Designing a minibinder for a DUF2190 family protein

The target is a DUF2190 family protein from a Methanosarcinales archaeon.

Target sequence: MIDVNTLRPSGIRRKLMMSAVHVVTTAGNYIIGHFPHGATLRGIWFVPTVALTVADEVMDIGITATGKTIIDAVTVPYTTSAIGTPVDIFQTKGTTGGLTELAAGATVWATPTGASTAGTGFFVIEYEDRNN

Starting binder sequence: QDLFFTVDVDEDLDPKANIKNILDQFKDYAKSMSSAEKKAMKKFLKAMIKRFVKDSGDPDDVDVVFYDGFKFEEQ

Predicted complex (target, then binder):
Amino acid sequence: MIDVNTLRPSGIRRKLMMSAVHVVTTAGNYIIGHFPHGATLRGIWFVPTVALTVADEVMDIGITATGKTIIDAVTVPYTTSAIGTPVDIFQTKGTTGGLTELAAGATVWATPTGASTAGTGFFVIEYEDRNN
Amino acid sequence: QDLFFTVDVDEDLDPKANIKNILDQFKDYAKSMSSAEKKAMKKFLKAMIKRFVKDSGDPDDVDVVFYDGFKFEEQ
Repeated sequence: MIDVNTLRPSGIRRKLMMSAVHVVTTAGNYIIGHFPHGATLRGIWFVPTVALTVADEVMDIGITATGKTIIDAVTVPYTTSAIGTPVDIFQTKGTTGGLTELAAGATVWATPTGASTAGTGFFVIEYEDRNN
Repeated sequence: QDLFFTVDVDEDLDPKANIKNILDQFKDYAKSMSSAEKKAMKKFLKAMIKRFVKDSGDPDDVDVVFYDGFKFEEQ
């Protein structure tokens, strides 16, 4: 008995997509990734290039501007913020976030909604490219 | 507008070859980065390598060959 749905071909590749550096203390909607062939998301990090100060940042991640279908309101702490120290923001709480299968042509947006007064950084999306 | 940098990890390659491939891809991209951005990226790559080695909870994603090669990670 062969179950072809459990076969995994050799050469499935994990990829990292890095965004531009964004100022995350300013209200705005930032594109952090684009997936012409879709993707299965495996991780998302925020990596400070200027540490957050004064207040935590809160981020929504979605497939539309202001969307939150991937990540709904994850906190990025300022007290532990340091240049180059990645913050794992790929957290779902079972609310509106949790989308991991991106359709071909998807664009991923980050929306900071907190009140931090300093902070810049880039996002890194870990994914598998499964759509052709 | 936005710059996207993709790092390919070949799960079927020898771990040393994967490390070299990652560093080569990063090196070309890093030429356009400021000193602070390079430092932040280098720290992130060290953290990412540690995560892949430790397997953050998915055995099918371990890719034993690749993760074994990252035993040489240093601060």

All structures here, and the effects of every sequence change, are inferred from computational predictions rather than measured.

1. Consider Phe5Val + Met41Leu + Ala47Ser + Met48Phe for the binder: is it worth it? Prediction: probably, yes, as binding is expected to improve. The starting binder has no reliable placement on the target. Now, in its second helix, Leu41 rests on target Phe122, and Phe48 on target Leu16 and Glu126. Val5, in the first strand, grazes target Leu16, while Ser47 finds no lasting partner. Hydrophobic packing may anchor the helix, though no edit can be credited alone. This becomes the running best.

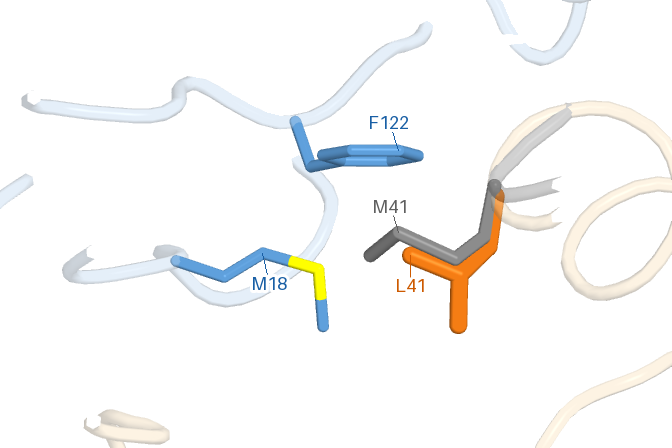
Met41Leu near target Met18 and Phe122, with the old side chain gray, the new one orange and target residues blue. Each close-up shows one of several predicted models, with close polar atoms joined by dashes; the discussion ignores those that don't recur across predictions.

2. Does Ala40Phe compromise recognition of the target? Prediction: yes, recognition suffers. Ala40, in the second helix, sits against target Thr49, and with phenylalanine there the binder can no longer be placed with confidence. The ring probably needs more room than this spot offers. Ala40 stays.

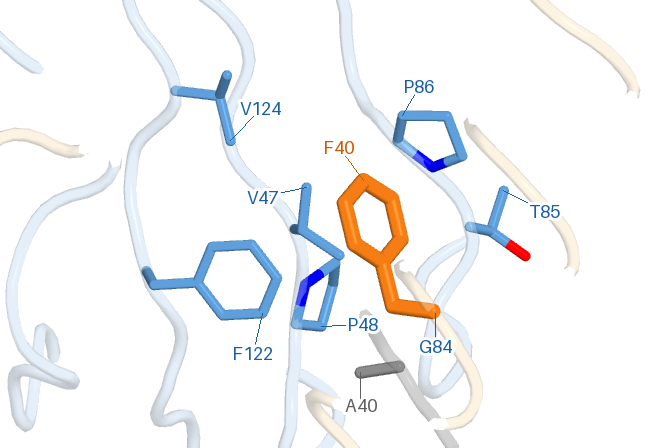
Ala40Phe laid onto the earlier pose, with target Val47, Pro48, Gly84, Thr85, Pro86, Phe122 and Val124.

3. Judge the Val7Ala + Met33Trp variant: does binding drop? Prediction: no, it climbs. In the first strand, Val7 only brushes target Arg14 and Lys15, whereas Ala7 makes a backbone hydrogen bond with target Leu16. Loop residue Met33 hardly reaches target Met18, but the broad ring of Trp33 covers target Met18, Val21 and Phe122. The binder shifts, bringing its Phe44 onto target Phe122 too. Strand pairing and hydrophobic burial may both help, and both edits are carried forward.

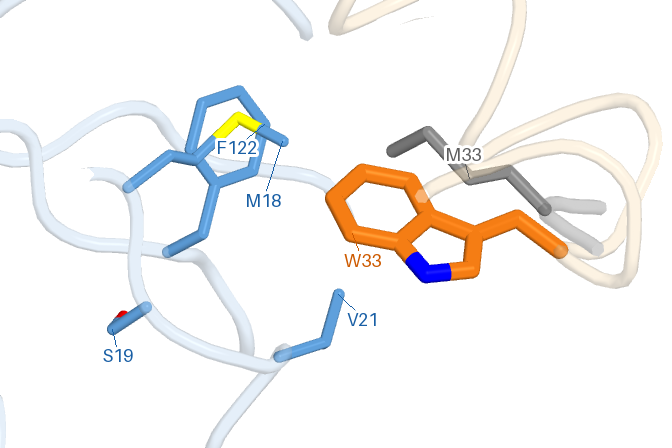
Met33Trp beside target Met18, Ser19, Val21 and Phe122.

4. Is the Glu11Asp variant affinity-enhancing, affinity-reducing or neutral? Prediction: about neutral. Loop residue Glu11 forms salt bridges with target Arg8 and Arg13, while the shorter Asp11 just skims target Ile12. Binder Asp8 also loses its salt bridge to target Lys15, and binder Phe4 gains packing on target Ser19. These charge pairs seem to add little, perhaps because water competes for them. The running best is unchanged.

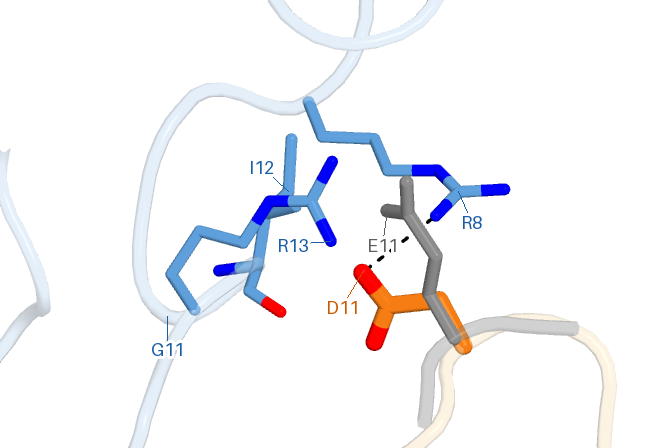
Glu11Asp with target Arg8, Gly11, Ile12 and Arg13.

5. Would Ala7Met + Trp33His + Ser56Trp be worth making? Prediction: probably not, as binding is expected to fall sharply. Met7 loses the backbone bond to target Leu16, and the smaller, more polar His33 gives up tryptophan's hold on target Met18, Val21 and Phe122. Position 56, in the second helix, engages the target in neither form. As the binder moves, its Phe26 leaves target Leu16 and its Phe44 leaves target Phe122. Weakening the strand and the hydrophobic patch together could explain the loss. The edits are discarded.

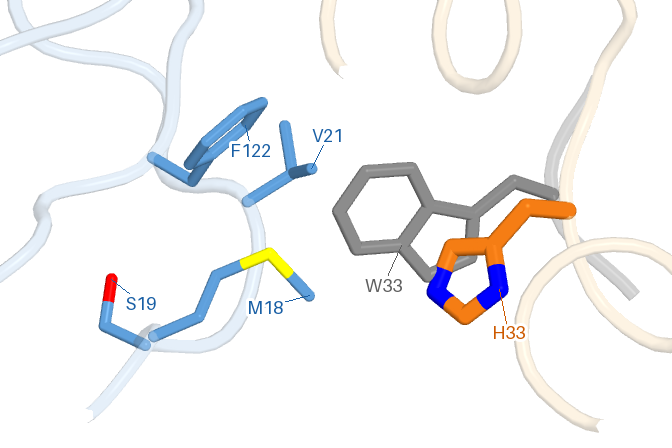
Trp33His beside target Met18, Ser19, Val21 and Phe122.

6. Does Ala7Val + Tyr29Thr impair recognition? Prediction: yes, severely. Val7 lacks alanine's backbone bond to target Leu16, and Thr29, in the first helix, loses the contact tyrosine's ring makes with target Met18. The binder shifts: its Leu3 and Phe4 let go of target Ala20, Ile31 and Gly33, while its Asp61 and Asp63 bond to the backbone of target Arg14. That alternative pairing appears a poor substitute, and neither edit is kept.

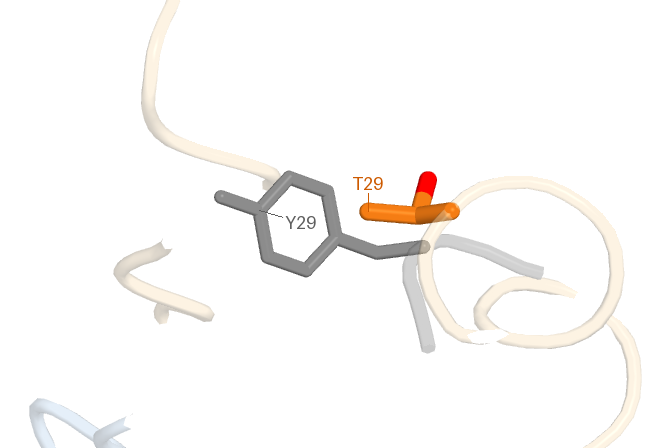
Tyr29Thr, with the old binder laid onto the new pose and no target residue near enough to draw.

7. Take Phe4Tyr + Thr6Asp + Glu11Pro + Phe26Leu: does binding drop? Prediction: yes, it drops. Loop residue Phe4 lies on target Met17, Ile31, Ile32 and Gly33. Tyr4 keeps Met17 but turns toward target Pro36 and hydrogen-bonds to the backbone of target His34. Asp6 in the strand loses target Lys15, Pro11 loses the arginine salt bridges, and Leu26 in the first helix loses target Leu16 and Met18. In the shifted pose, binder Val5 no longer pairs with target Met18. The blame cannot be divided, and the running best stands.

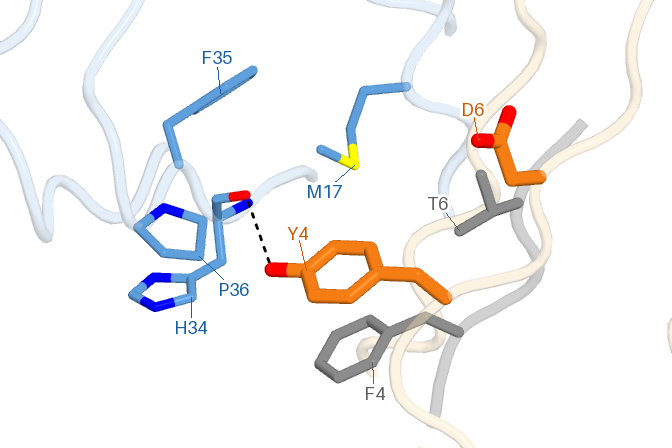
Phe4Tyr and Thr6Asp, with the old binder laid onto the new pose, near target Met17, His34, Phe35 and Pro36.

8. Classify Phe4Tyr + Thr6Pro + Tyr29Phe + Lys46Ile: affinity-enhancing, affinity-reducing or neutral? Prediction: strongly affinity-reducing. Tyr4 and Pro6 lose their predecessors' contacts, Phe29 only grazes target Met18 and Ser19, and position 46 in the second helix stays out of contact. Binder Leu3 and Val5 lose their backbone bonds, and binder Asp61 and Asp63 pair with the target instead. Proline lacks an amide hydrogen and fits strands poorly, so it is a plausible, unproven culprit. The set is dropped.

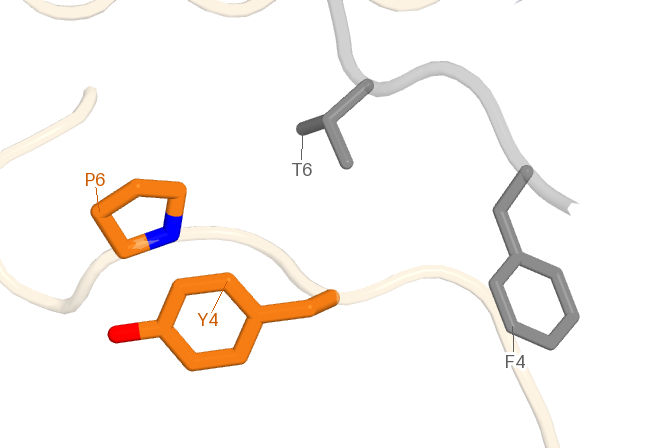
Phe4Tyr and Thr6Pro, with the old binder laid onto the new pose and no target residue within drawing range.

9. Is Val9Asp + Lys43Leu + Asp55Gln a worthwhile change? Prediction: probably not, since weaker binding is expected. Loop residue Val9 makes a backbone bond with target Arg14 that Asp9 does not. In the second helix, Lys43 hydrogen-bonds to target Thr85 and the backbone of target Ile83. Leucine's side chain cannot do this and keeps only the packing on target Gly84. Gln55 loses a faint touch on target Arg14. The binder adopts a different pose, possibly for want of those hydrogen bonds, and the edits are set aside.

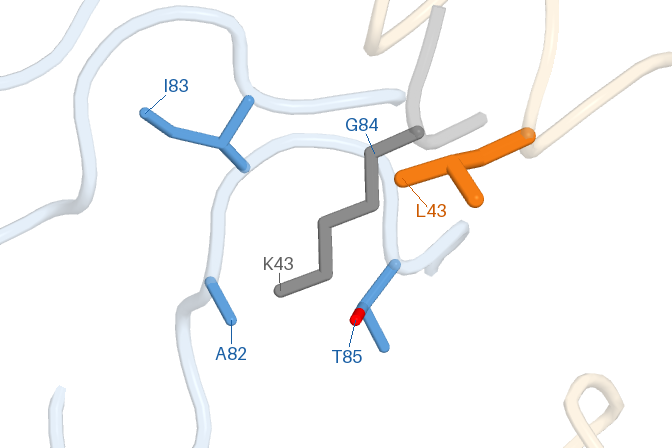
Lys43Leu beside target Ala82, Ile83, Gly84 and Thr85.

10. Does Phe52Asp compromise recognition? Prediction: no, recognition improves. Phe52, in the second helix, lies against target Arg14, Leu16 and Glu126, yet Asp52 has no stable contact. Binder Val9 now settles on target Lys15 and Leu16, and binder Glu11 on target Arg14, although binder Asp8, Ala40 and Phe44 lose some packing. The contacts do not fully explain the gain, but removing the ring may let the loop approach, and a negative charge may suit the nearby arginine. Asp52 joins the running best.

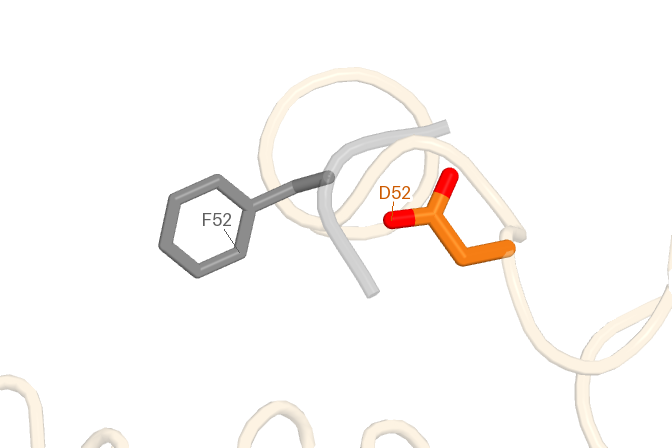
Phe52Asp, with the old binder laid onto the new pose and no target residue close enough to show.

11. Judge Phe4Gly + Lys20Arg + Leu45Val: does binding weaken? Prediction: no, it strengthens. Gly4 gives up the ring's packing on target Met17, Ile31, Gly33 and His34, and only skims target Met17, Met18 and Ser19. Binder Leu3 moves onto target His34 but loses its backbone bond to target Ala20, and binder Phe26 leaves target Leu16. Position 20 in the first helix stays out of contact, and Val45 in the second loses a light touch on target Leu16. The contacts offer no clear reason for the gain. All three edits are kept.

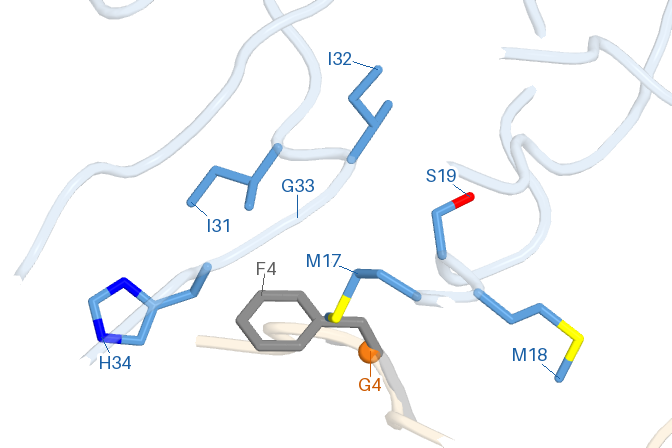
Phe4Gly with target Met17, Met18, Ser19, Ile31, Ile32, Gly33 and His34.

12. Where does Ala7Arg + Glu37Asp fall: affinity-enhancing, affinity-reducing or neutral? Prediction: affinity-reducing, by a wide margin. Ala7 pairs with target Leu16, and Glu37 in the second helix leans on target Val21 and Thr49. After the edits, no dependable pose remains. Arginine may crowd the strand or be repelled by target Arg14 and Lys15, and aspartate may be too short to pack. Neither is adopted.

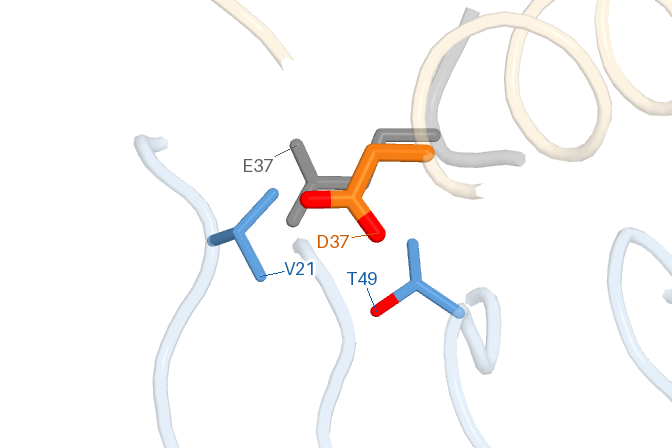
Glu37Asp beside target Val21 and Thr49.

13. How about Phe26Met + Ala36Leu: worth it? Prediction: not for binding, where little change is expected. Flexible, nonpolar Met26 keeps phenylalanine's contact with target Met18 and adds target Leu16. Leu36, in the second helix, loses alanine's slight touch on target Ile83, while binder Asp8 gains target Ile12. Methionine seems an adequate stand-in, but the running best stays.

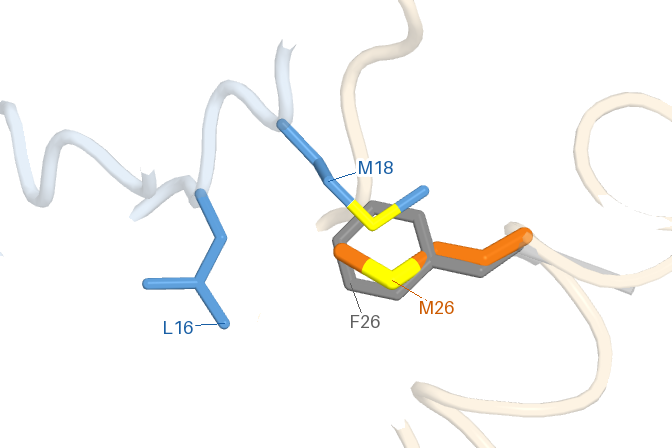
Phe26Met with target Leu16 and Met18.

14. Does Leu3Met + Ala7Val + Phe26Met + Ala40Pro harm recognition? Prediction: yes, it does. Met3 retains target Ile31 and His34, Val7 retains the backbone bond to target Leu16, and Met26 retains target Met18. Ala40 lightly touches a cluster including target Val47, Thr49 and Gly84, whereas Pro40 presses on Thr49 and Gly84. Binder Ile22 loses target Leu16. Proline may strain the helix or valine crowd the strand, but neither is tested alone. The variant is passed over.

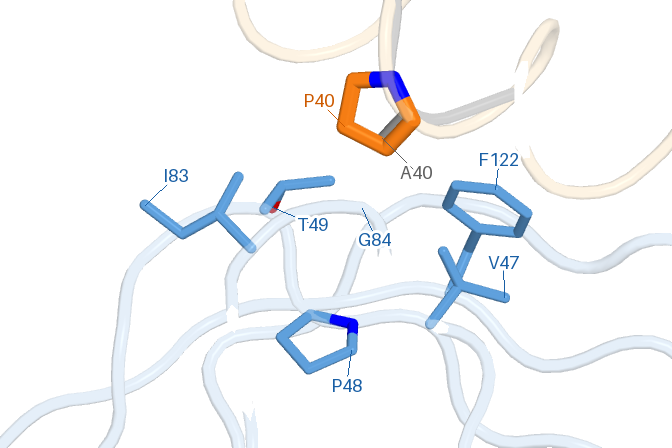
Ala40Pro among target Val47, Pro48, Thr49, Ile83, Gly84 and Phe122.

15. With Gln1Gly + Leu3Thr, does binding drop? Prediction: no, it holds about steady. At the binder's N-terminus, Gly1 keeps only a trace of glutamine's contact with target Ile31, while Thr3 lies on target Ile31 and His34 as leucine does. This edge appears to tolerate smaller side chains. The running best is retained.

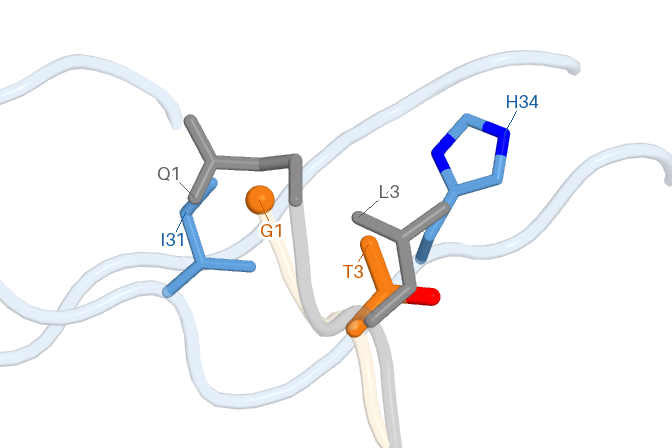
Leu3Thr and Gln1Gly beside target Ile31 and His34.

16. Classify Thr6Ala + Tyr29Phe + Lys42Val: does it enhance affinity, reduce it or leave it alone? Prediction: roughly neutral. Ala6 loses threonine's packing on target Lys15 and hydrogen bond to target Tyr127. Phe29 loses the hydrogen bond to the backbone of target Ala20 but still covers target Met18, Ser19 and Ala20. Position 42, in the second helix, has no lasting contact either way. Both hydroxyls look dispensable, though the edits are not carried forward.

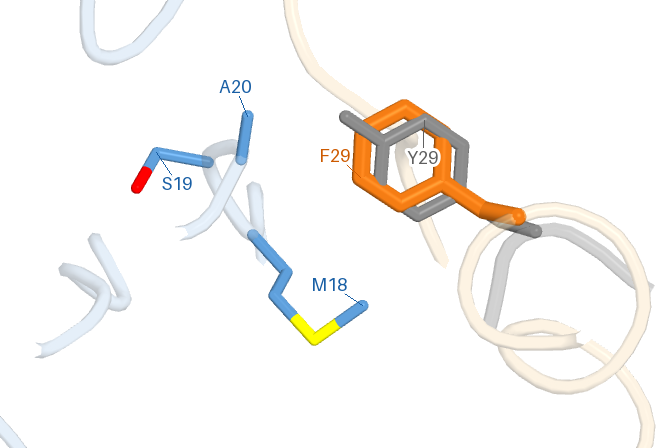
Tyr29Phe against target Met18, Ser19 and Ala20.

17. Is Gln1Gly worth making on its own? Prediction: not for binding, as essentially no change is expected. Gln1 rests on target Ile31 and Gly1 does not, which suggests that this terminal contact contributes little. The running best remains.

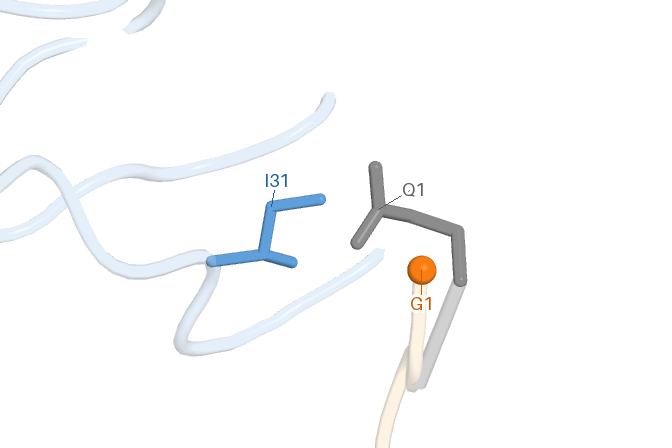
Gln1Gly near target Ile31.

The best design overall comes from step 11, combines the edits of steps 1, 3, 10 and 11, and is predicted to bind far better than the start, with a confidently modelled interface.

Final binder sequence: QDLGVTADVDEDLDPKANIRNILDQFKDYAKSWSSAEKKALKKFVKSFIKRDVKDSGDPDDVDVVFYDGFKFEEQ

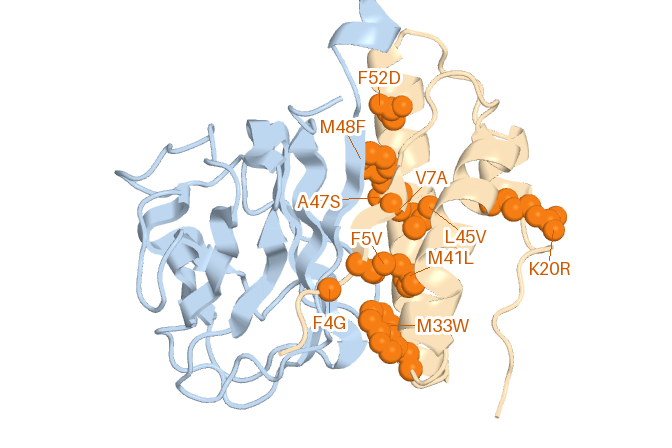
The final complex, with the target pale blue, the binder pale orange and side chains that differ from the start as orange spheres.

The predictions favor a binder that pairs with the target's strand, through backbone bonds from binder Val5, Ala7 and Val9 to target Met18, Leu16 and Arg14. Alanine is the safest choice at binder position 7, since every variant replacing it fares worse, though always alongside other edits.

They also favor nonpolar cover beside that strand. Binder Trp33 and Leu41 lie on target Met18 and Phe122. An aromatic ring at binder position 29 and phenylalanine or methionine at 26 also cover Met18. Binder Phe44 and Phe48 share target Trp45, with Phe44 reaching target Val47 and Val124, and Phe48 target Leu16. At the rim, binder Glu37 rests on target Val21 and Thr49, and Lys43 on target Gly84. In the final model, binder Asp8 forms a salt bridge with target Lys15, and Glu11 and Asp52 with target Arg14.

On these predictions, keep binder position 40 small and prefer aspartate to phenylalanine at 52. With less certainty, avoid proline at 6 or 40, tyrosine at 4, and smaller polar replacements for the rings at 29 and 33. Binder positions 1 and 3 appear forgiving.